Substitutions in a nanobody modelled against a glyoxalase

The site on this glyoxalase from Pseudomonadota mixes nonpolar and aromatic side chains with polar and charged groups, spread over several strands and loops. A binder had to cover the nonpolar surface without burying the polar groups unpaired. Every structure and binding outcome described here was computed, and none was measured.

Target sequence: MTPNGDWTFDHVNFHVASDAPILKFFADVLGWKPGPRPAFPFSGTWLYQHDDALIHLVDAEGDQPELVFSHICFRTQQEAADVLAKVRASGMPYQVRRHPERAVAQIFVQMPGAIVLELEARLSGPLEEARDY

Starting nanobody (VHH): QVQLVESGGGLVQPGGSLRLSCAASGFAFSYFDMYWVRQAPGKGPEWLSHMSASGSTAKYTDSVKGRFTISRDNAKNTLYLQMNSLKPDDTAVYYCVARHEYVPPLEYWGQGTQVTVSS

The predicted pose of the binder on its target:
């Protein structure tokens, strides 16, 4: 049994054609406001309740709908290699990315149909399958 | 398990034509944008063409525009590249690439098929 095997909800990710109307809605109705965001190679905005960036917005390219659901993320303190072994055993399609600023891996798993889950796990050593952005 | 399997490559004379196919399995093909990417020996990858997940939008680089046509059949989980007026500079390994339209980190590559344009 690994310590801190629990999973915590981290965020919901959306793609947006324009963030101004969406930013206003989350600020006015929920009180969630822009805050710090890691240096990803694509532009976007993270919306915070207190210290939690619960909504991640990614700026859409081209003629996308104004707001499109992308994925949901959970995080764990488990080591990424251990999580990945379980994901491989599940037979579900996946890809692994190395976070650009933190020692974590982002494991994107395609559920049946349209749903994608992001699993964020601690990355304390090399992981051959993990790709940089 | 995810697979992208390219076929249709081979040896062809300059001015000739080839049609590449990419058979996809193990993932929800209709939610993925599709690409053709080629890599010639000693060169970096060249992203030639893009086909939207729905099949409604196709884009090309200048080097192949007017000669190559990308298409897809979501019912058959297959991507195609019709290559006409082939030139020796088109010699490369051609890869099929799938990238989820709303989760780009979810990206898959085929093993590639060799295209050789030579007299």
């Amino acid at each position: 049994m690994t310590p801190n095997g629990d999973w915590t909800f981290d965020h919901v990710n959306f793609h947006v054609a324009s963030d101004a109307p969406i930013l206003k809605f989350f600020a006015d109705v929920l009180g969630w406001k822009p805050g710090p965001r890691p240096a990803f190679p694509f532009s976007g905005t993270w919306l915070y309740q207190h210290d939690d960036a619960l909504i991640h917005l990614v700026d859409a390219e081209g003629d996308q709908p104004e707001l499109v659901f992308s994925h949901i993320c959970f995080r764990t303190q488990q080591e990424a290699a251990d999580v990945l072994a379980k994901v491989r055993a599940s037979g579900m399609p996946y890809q692994v990315r190395r976070h650009p600023e933190r020692a974590v891996a982002q494991i994107f798993v395609q559920m049946p149909g349209a749903i994608v889950l992001e699993l964020e796990a601690r990355l304390s050593g090399p992981l051959e399958e993990a790709r940089d952005y | 398990q995810v697979q992208l399997v390219e076929s249709g490559g081979g040896l062809v004379q300059p001015g000739g034509s080839l049609r590449l196919s990419c058979a996809a399995s193990g993932f929800a093909f209709s939610y993925f944008d599709m690409y053709w990417v080629r890599q010639a020996p000693g060169k970096g990858p060249e992203w030639l063409s893009h086909m939207s997940a729905s099949g409604s939008t196709a884009k090309y680089t200048d080097s192949v525009k007017g000669r190559f046509t990308i298409s897809r059949d979501n019912a058959k989980n297959t991507l195609y590249l019709q290559m006409n007026s082939l030139k020796p500079d088109d010699t490369a390994v051609y890869y099929c690439v799938a990238r989820h339209e709303y989760v780009p980190p979810l990206e898959y590559w085929g093993q590639g098929t060799q295209v050789t344009v030579s007299s």

Residues were numbered sequentially along each chain, not by an antibody scheme. In the starting model, the nanobody's CDR3 loop supplied most of the interface, with further contacts from CDR1 and framework Val2. Each step altered the incumbent, the best design up to that point, and was compared with it.

Step 1. With P105E and E107D together in CDR3, computed binding went up. Like the proline, Glu105 made a backbone hydrogen bond to target Arg97 and lay against target Phe108 and Tyr133, although it no longer packed against the arginine. Asp107 kept the glutamate's backbone hydrogen bond to target Gln95, added one to target Arg131, and formed salt bridges with Arg97 and Arg131. The shorter acid may have placed its charge better between these arginines, but neither substitution was tested alone. Both were carried forward.

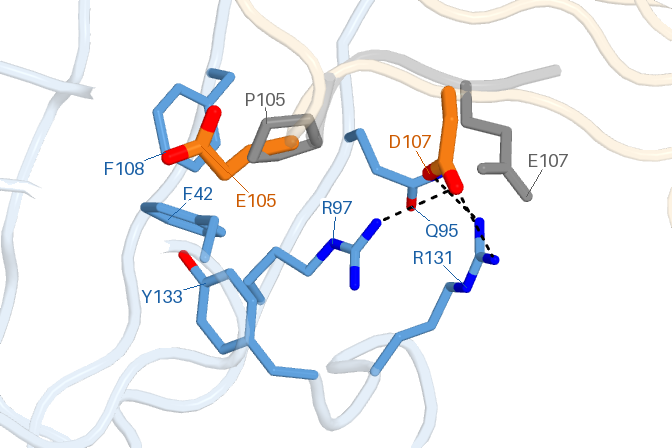
P105E and E107D near target Gln95, Arg97, Phe108, Arg131 and Tyr133, with old side chains in gray, new ones in orange and target residues in blue. Throughout, dashed lines are the polar contacts of just the one model drawn; the discussion ignores those that don't recur across predictions.

Step 2. The CDR3 variant P104W was predicted to bind better. Proline had touched only target His15, whereas tryptophan also reached target Phe42, Val58, Ala60 and Glu61. Elsewhere, nanobody Arg99 gained a salt bridge with Glu61, and nanobody Glu105 came against Phe42. The broad indole ring probably covered a largely nonpolar surface that proline had left open. This variant became the incumbent.

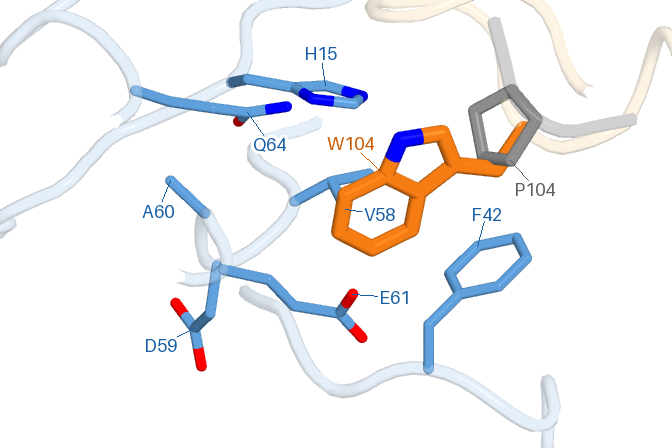
P104W beside target His15, Phe42, Val58, Ala60 and Glu61.

Step 3. W104L, at the same position, lowered computed binding. Leucine retained target His15 and Phe42 but lost Val58, Ala60 and Glu61. Nonpolar character alone was apparently insufficient without the reach of the larger ring. Trp104 stayed.

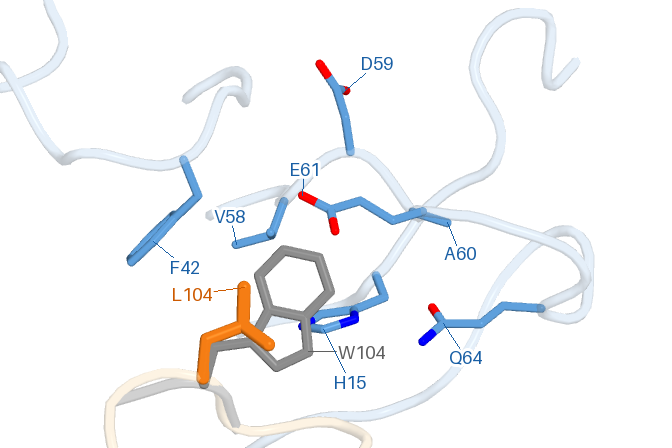
W104L beside target His15, Phe42, Val58, Ala60 and Glu61.

Step 4. Computed binding rose after Y108F at the end of CDR3. Removing the hydroxyl cost a hydrogen bond to the backbone of target Tyr94, but the ring still rested against that residue. Neighbouring Asp107 gained a side-chain hydrogen bond to target Gln95. One possible reading was that the hydroxyl's bond had not repaid the cost of taking it out of water. Phenylalanine was adopted.

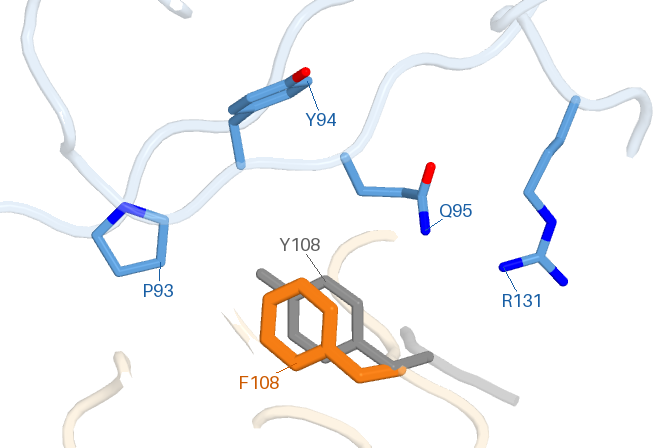
Y108F near target Pro93, Tyr94 and Gln95.

Step 5. E105F in CDR3 gave a design predicted to bind worse. Phenylalanine preserved the glutamate's backbone hydrogen bond to target Arg97 and its contacts with target Phe42, Phe108 and Tyr133, and also pressed against Arg97 itself. Nanobody Leu106 reached target Gln110, while Trp104 lost Phe42. The ring may have crowded the tryptophan, or a negative charge near Arg97 may have been useful even without a salt bridge. Glu105 was retained.

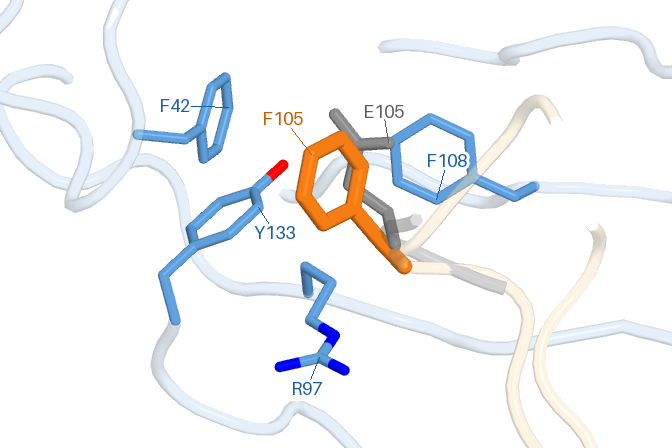
E105F among target Phe42, Arg97, Phe108 and Tyr133.

Step 6. A28S in CDR1 left computed binding about the same. Both residues bonded to target Gln110 through the backbone, which presumably made the small side-chain difference unimportant. The side-chain hydrogen bond from nanobody Asp107 to target Gln95 disappeared without evident cost, so it was unlikely to explain step 4 alone. The incumbent kept Ala28.

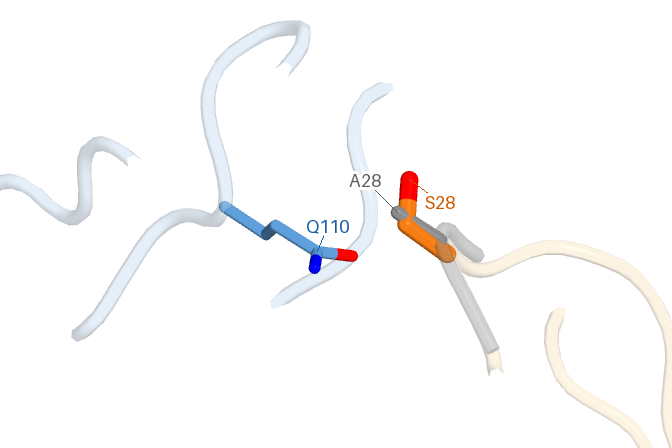
A28S next to target Gln110.

Step 7. When F32G in CDR1 was combined with F108N in CDR3, computed binding fell sharply. In the incumbent, these phenylalanines had lain against target Gln110 and Tyr94, respectively. The variant could not be placed reliably on the target, so its contacts were unknown. Removing both rings may have deprived the interface of support, but their shares could not be separated. Neither substitution was kept.

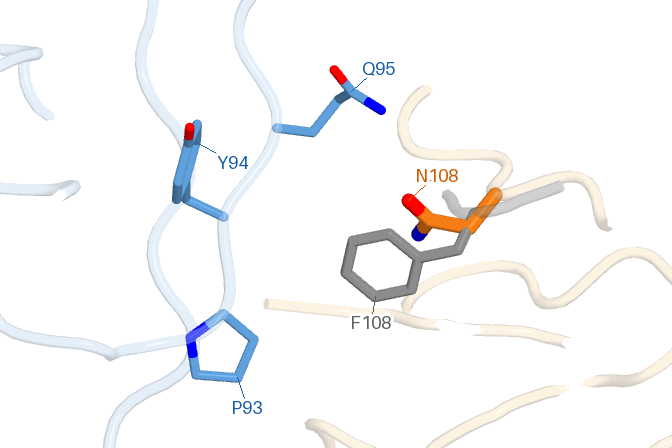
F108N near target Pro93, Tyr94 and Gln95, with the variant laid onto the earlier design's pose.

Step 8. The nanobody was predicted to bind worse with F27A in CDR1. Alanine still touched target Pro93, and nanobody Gln1 gained packing and a hydrogen bond with target Tyr94. However, nanobody Ala28 and Phe32 both lost their contacts with target Gln110, and Asp107 lost its side-chain bond to target Gln95. This pattern suggested that the Phe27 ring helped hold CDR1 in shape. It remained in place.

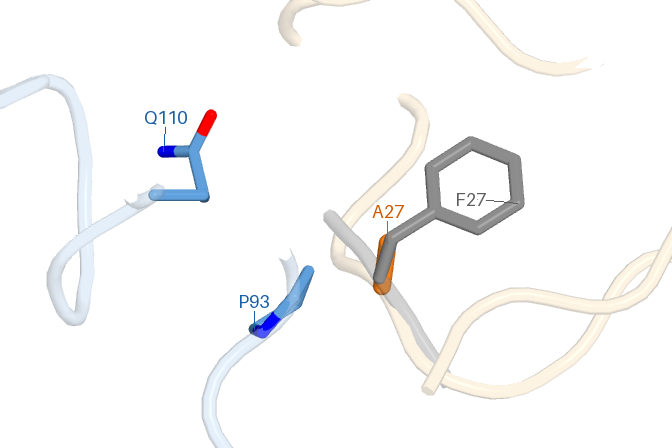
F27A with target Pro93 and Gln110.

Step 9. Computed binding went down with the CDR3 pair Y102N and D107Q. Asn102 maintained the backbone hydrogen bonds to target His15 and Ser70 but lacked the tyrosine's packing against target Gln64 and Val68. Neutral Gln107 only grazed target Gln95 and Arg97, giving up the aspartate's hydrogen bonds and salt bridges. Either loss could have accounted for the decline, and the incumbent was unchanged.

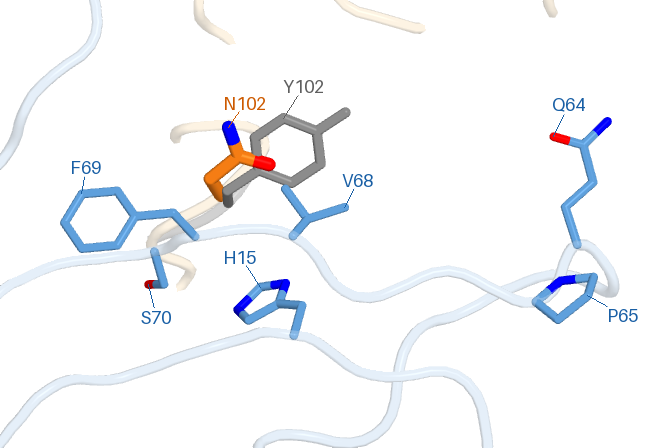
Y102N near target His15, Gln64, Val68 and Ser70.

Step 10. G26S in CDR1 made no appreciable difference to computed binding. Glycine and serine each had only marginal contact with target Pro93, so the added hydroxyl seemed to have little to engage. Gly26 was kept.

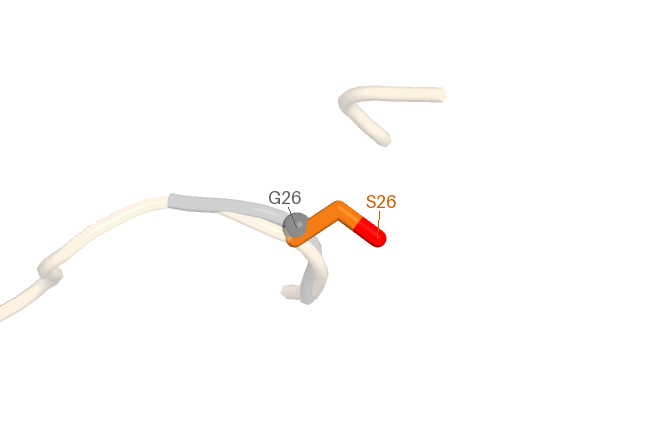
G26S, with no target residue close enough to be drawn.

Step 11. Shortening a CDR3 side chain by L106V reduced computed binding. Leucine had contacted target Tyr94, Gln95, Phe108 and Val116, whereas valine reached only Gln95 and Phe108. The nanobody's own Phe108 also came away from Tyr94, and a new backbone hydrogen bond from Asp107 to target Arg131 did not compensate. Valine was probably too short to fill this mostly nonpolar patch. Leu106 stayed.

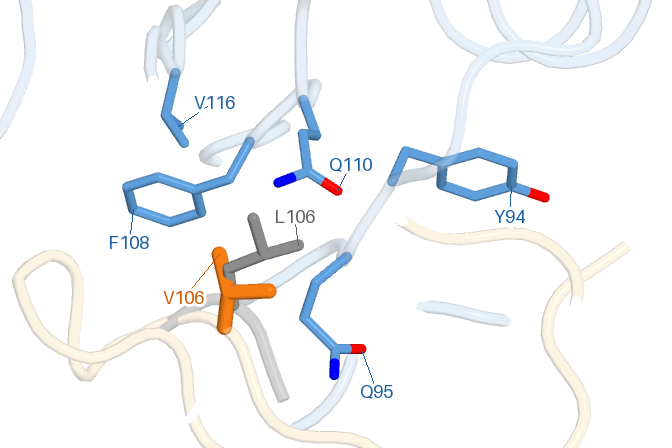
L106V among target Tyr94, Gln95, Phe108 and Val116.

Step 12. The CDR1 variant F32T was predicted to bind far worse. Phenylalanine had rested on target Gln110, but threonine made no consistent target contact, and the nanobody shifted on the site. The bond from nanobody Ala28 to Gln110 and the salt bridge from nanobody Arg99 to target Glu61 were both lost. The ring therefore seemed to help set the binding orientation, and its removal might also have been enough to explain step 7. Phe32 was retained.

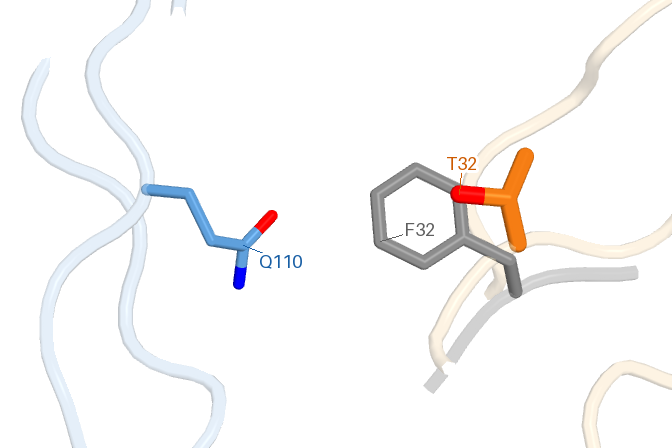
F32T next to target Gln110.

Step 13. Y102L and L106F, both in CDR3, together sent computed binding down. Leu102 kept the backbone bonds to target His15 and Ser70 and the contact with target Val68, but lost Gln64. Phe106 held all of the leucine's contacts and added target Gln110, while nanobody Phe32 lost that same residue. Nanobody Val103 also left Ser70, and Asp107 lost its side-chain bond to target Gln95. The larger ring may have displaced Phe32, although the loss of Tyr102 could equally have contributed. Neither was carried forward.

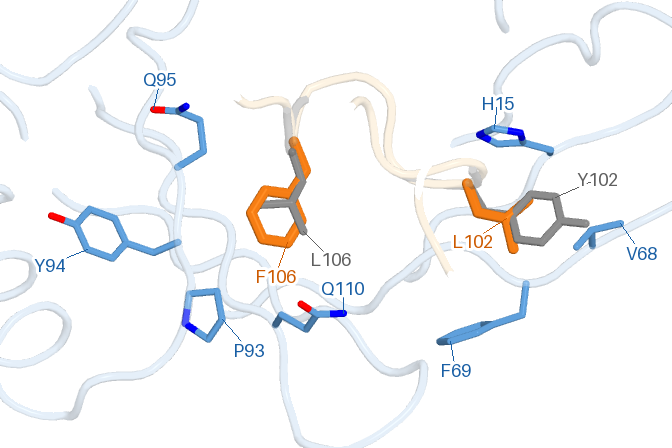
L106F and Y102L near target His15, Val68, Tyr94, Gln95 and Gln110.

Step 14. Y31H in CDR1, paired with D107A in CDR3, yielded lower computed binding. Histidine touched target Ala114 but not Gly113, whereas tyrosine had covered both. Ala107 preserved only the backbone bond to target Gln95, without the side-chain bond or the salt bridges to target Arg97 and Arg131. Loss of the charge was a plausible cause, as in step 9, but was again not isolated. The incumbent stood.

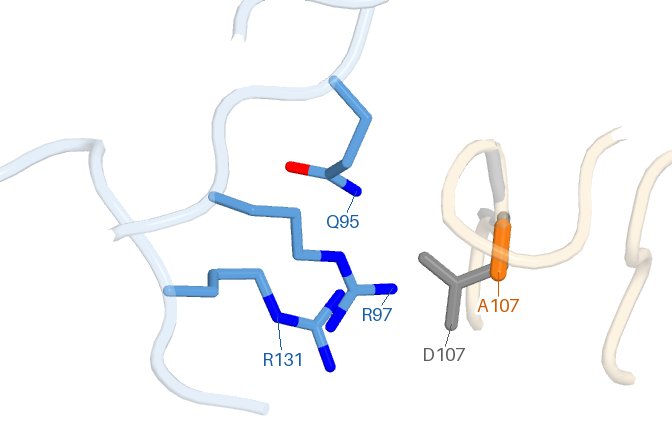
D107A near target Gln95, Arg97 and Arg131.

Step 15. Computed binding was essentially unchanged by R99V in CDR3. Valine made no lasting target contact, and the arginine's salt bridge with target Glu61 was lost. That pair evidently contributed little on balance, perhaps because water competed for both charges. Arg99 was kept.

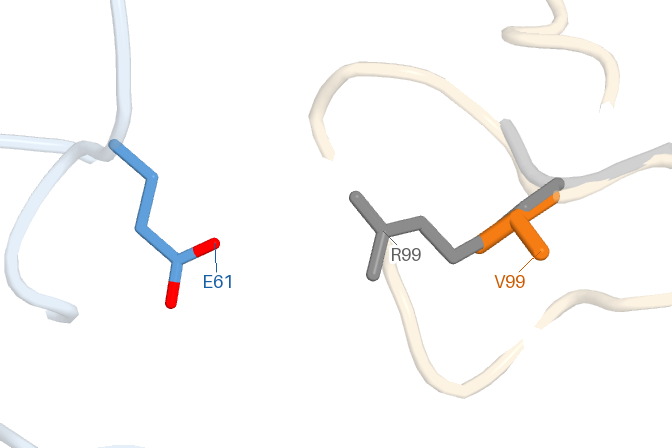
R99V near target Glu61.

The best design overall was the incumbent established in step 4, carrying P104W, P105E, E107D and Y108F. It was predicted to bind far better than the starting nanobody, and its interface was modelled with confidence.

Final nanobody: QVQLVESGGGLVQPGGSLRLSCAASGFAFSYFDMYWVRQAPGKGPEWLSHMSASGSTAKYTDSVKGRFTISRDNAKNTLYLQMNSLKPDDTAVYYCVARHEYVWELDFWGQGTQVTVSS

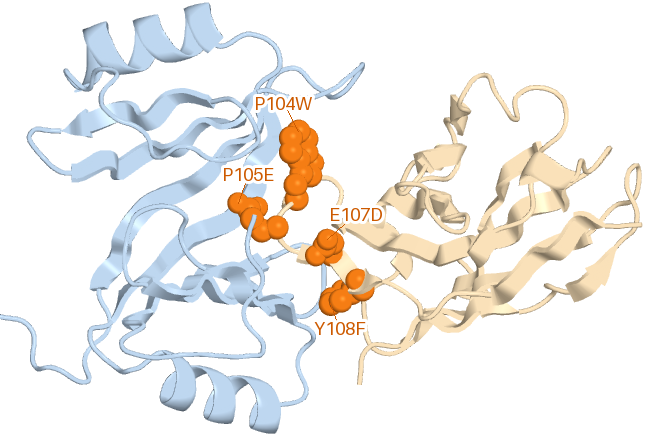
The whole final complex, with the target in pale blue, the nanobody in pale orange and the side chains that differ from the start as orange spheres.

For this target, the predictions favored an interface carried by CDR3 and braced by the CDR1 rings of Phe27 and Phe32. In CDR3, they favored a broad aromatic at 104, reaching from target His15 to Val58 and Ala60, leucine at 106 against target Tyr94 and Val116, and phenylalanine over tyrosine at 108. Glutamate outperformed phenylalanine at 105. Aspartate at 107, facing target Arg97 and Arg131, and tyrosines at 31 and 102 were supported only by paired substitutions. Nanobody Val103 was well embedded but never varied, while positions 26, 28 and 99 tolerated the replacements tried. The predictions argued against smaller side chains at 27, 32, 104 and 106, and against a ring at 105. Removing Phe32 accompanied the largest computed losses.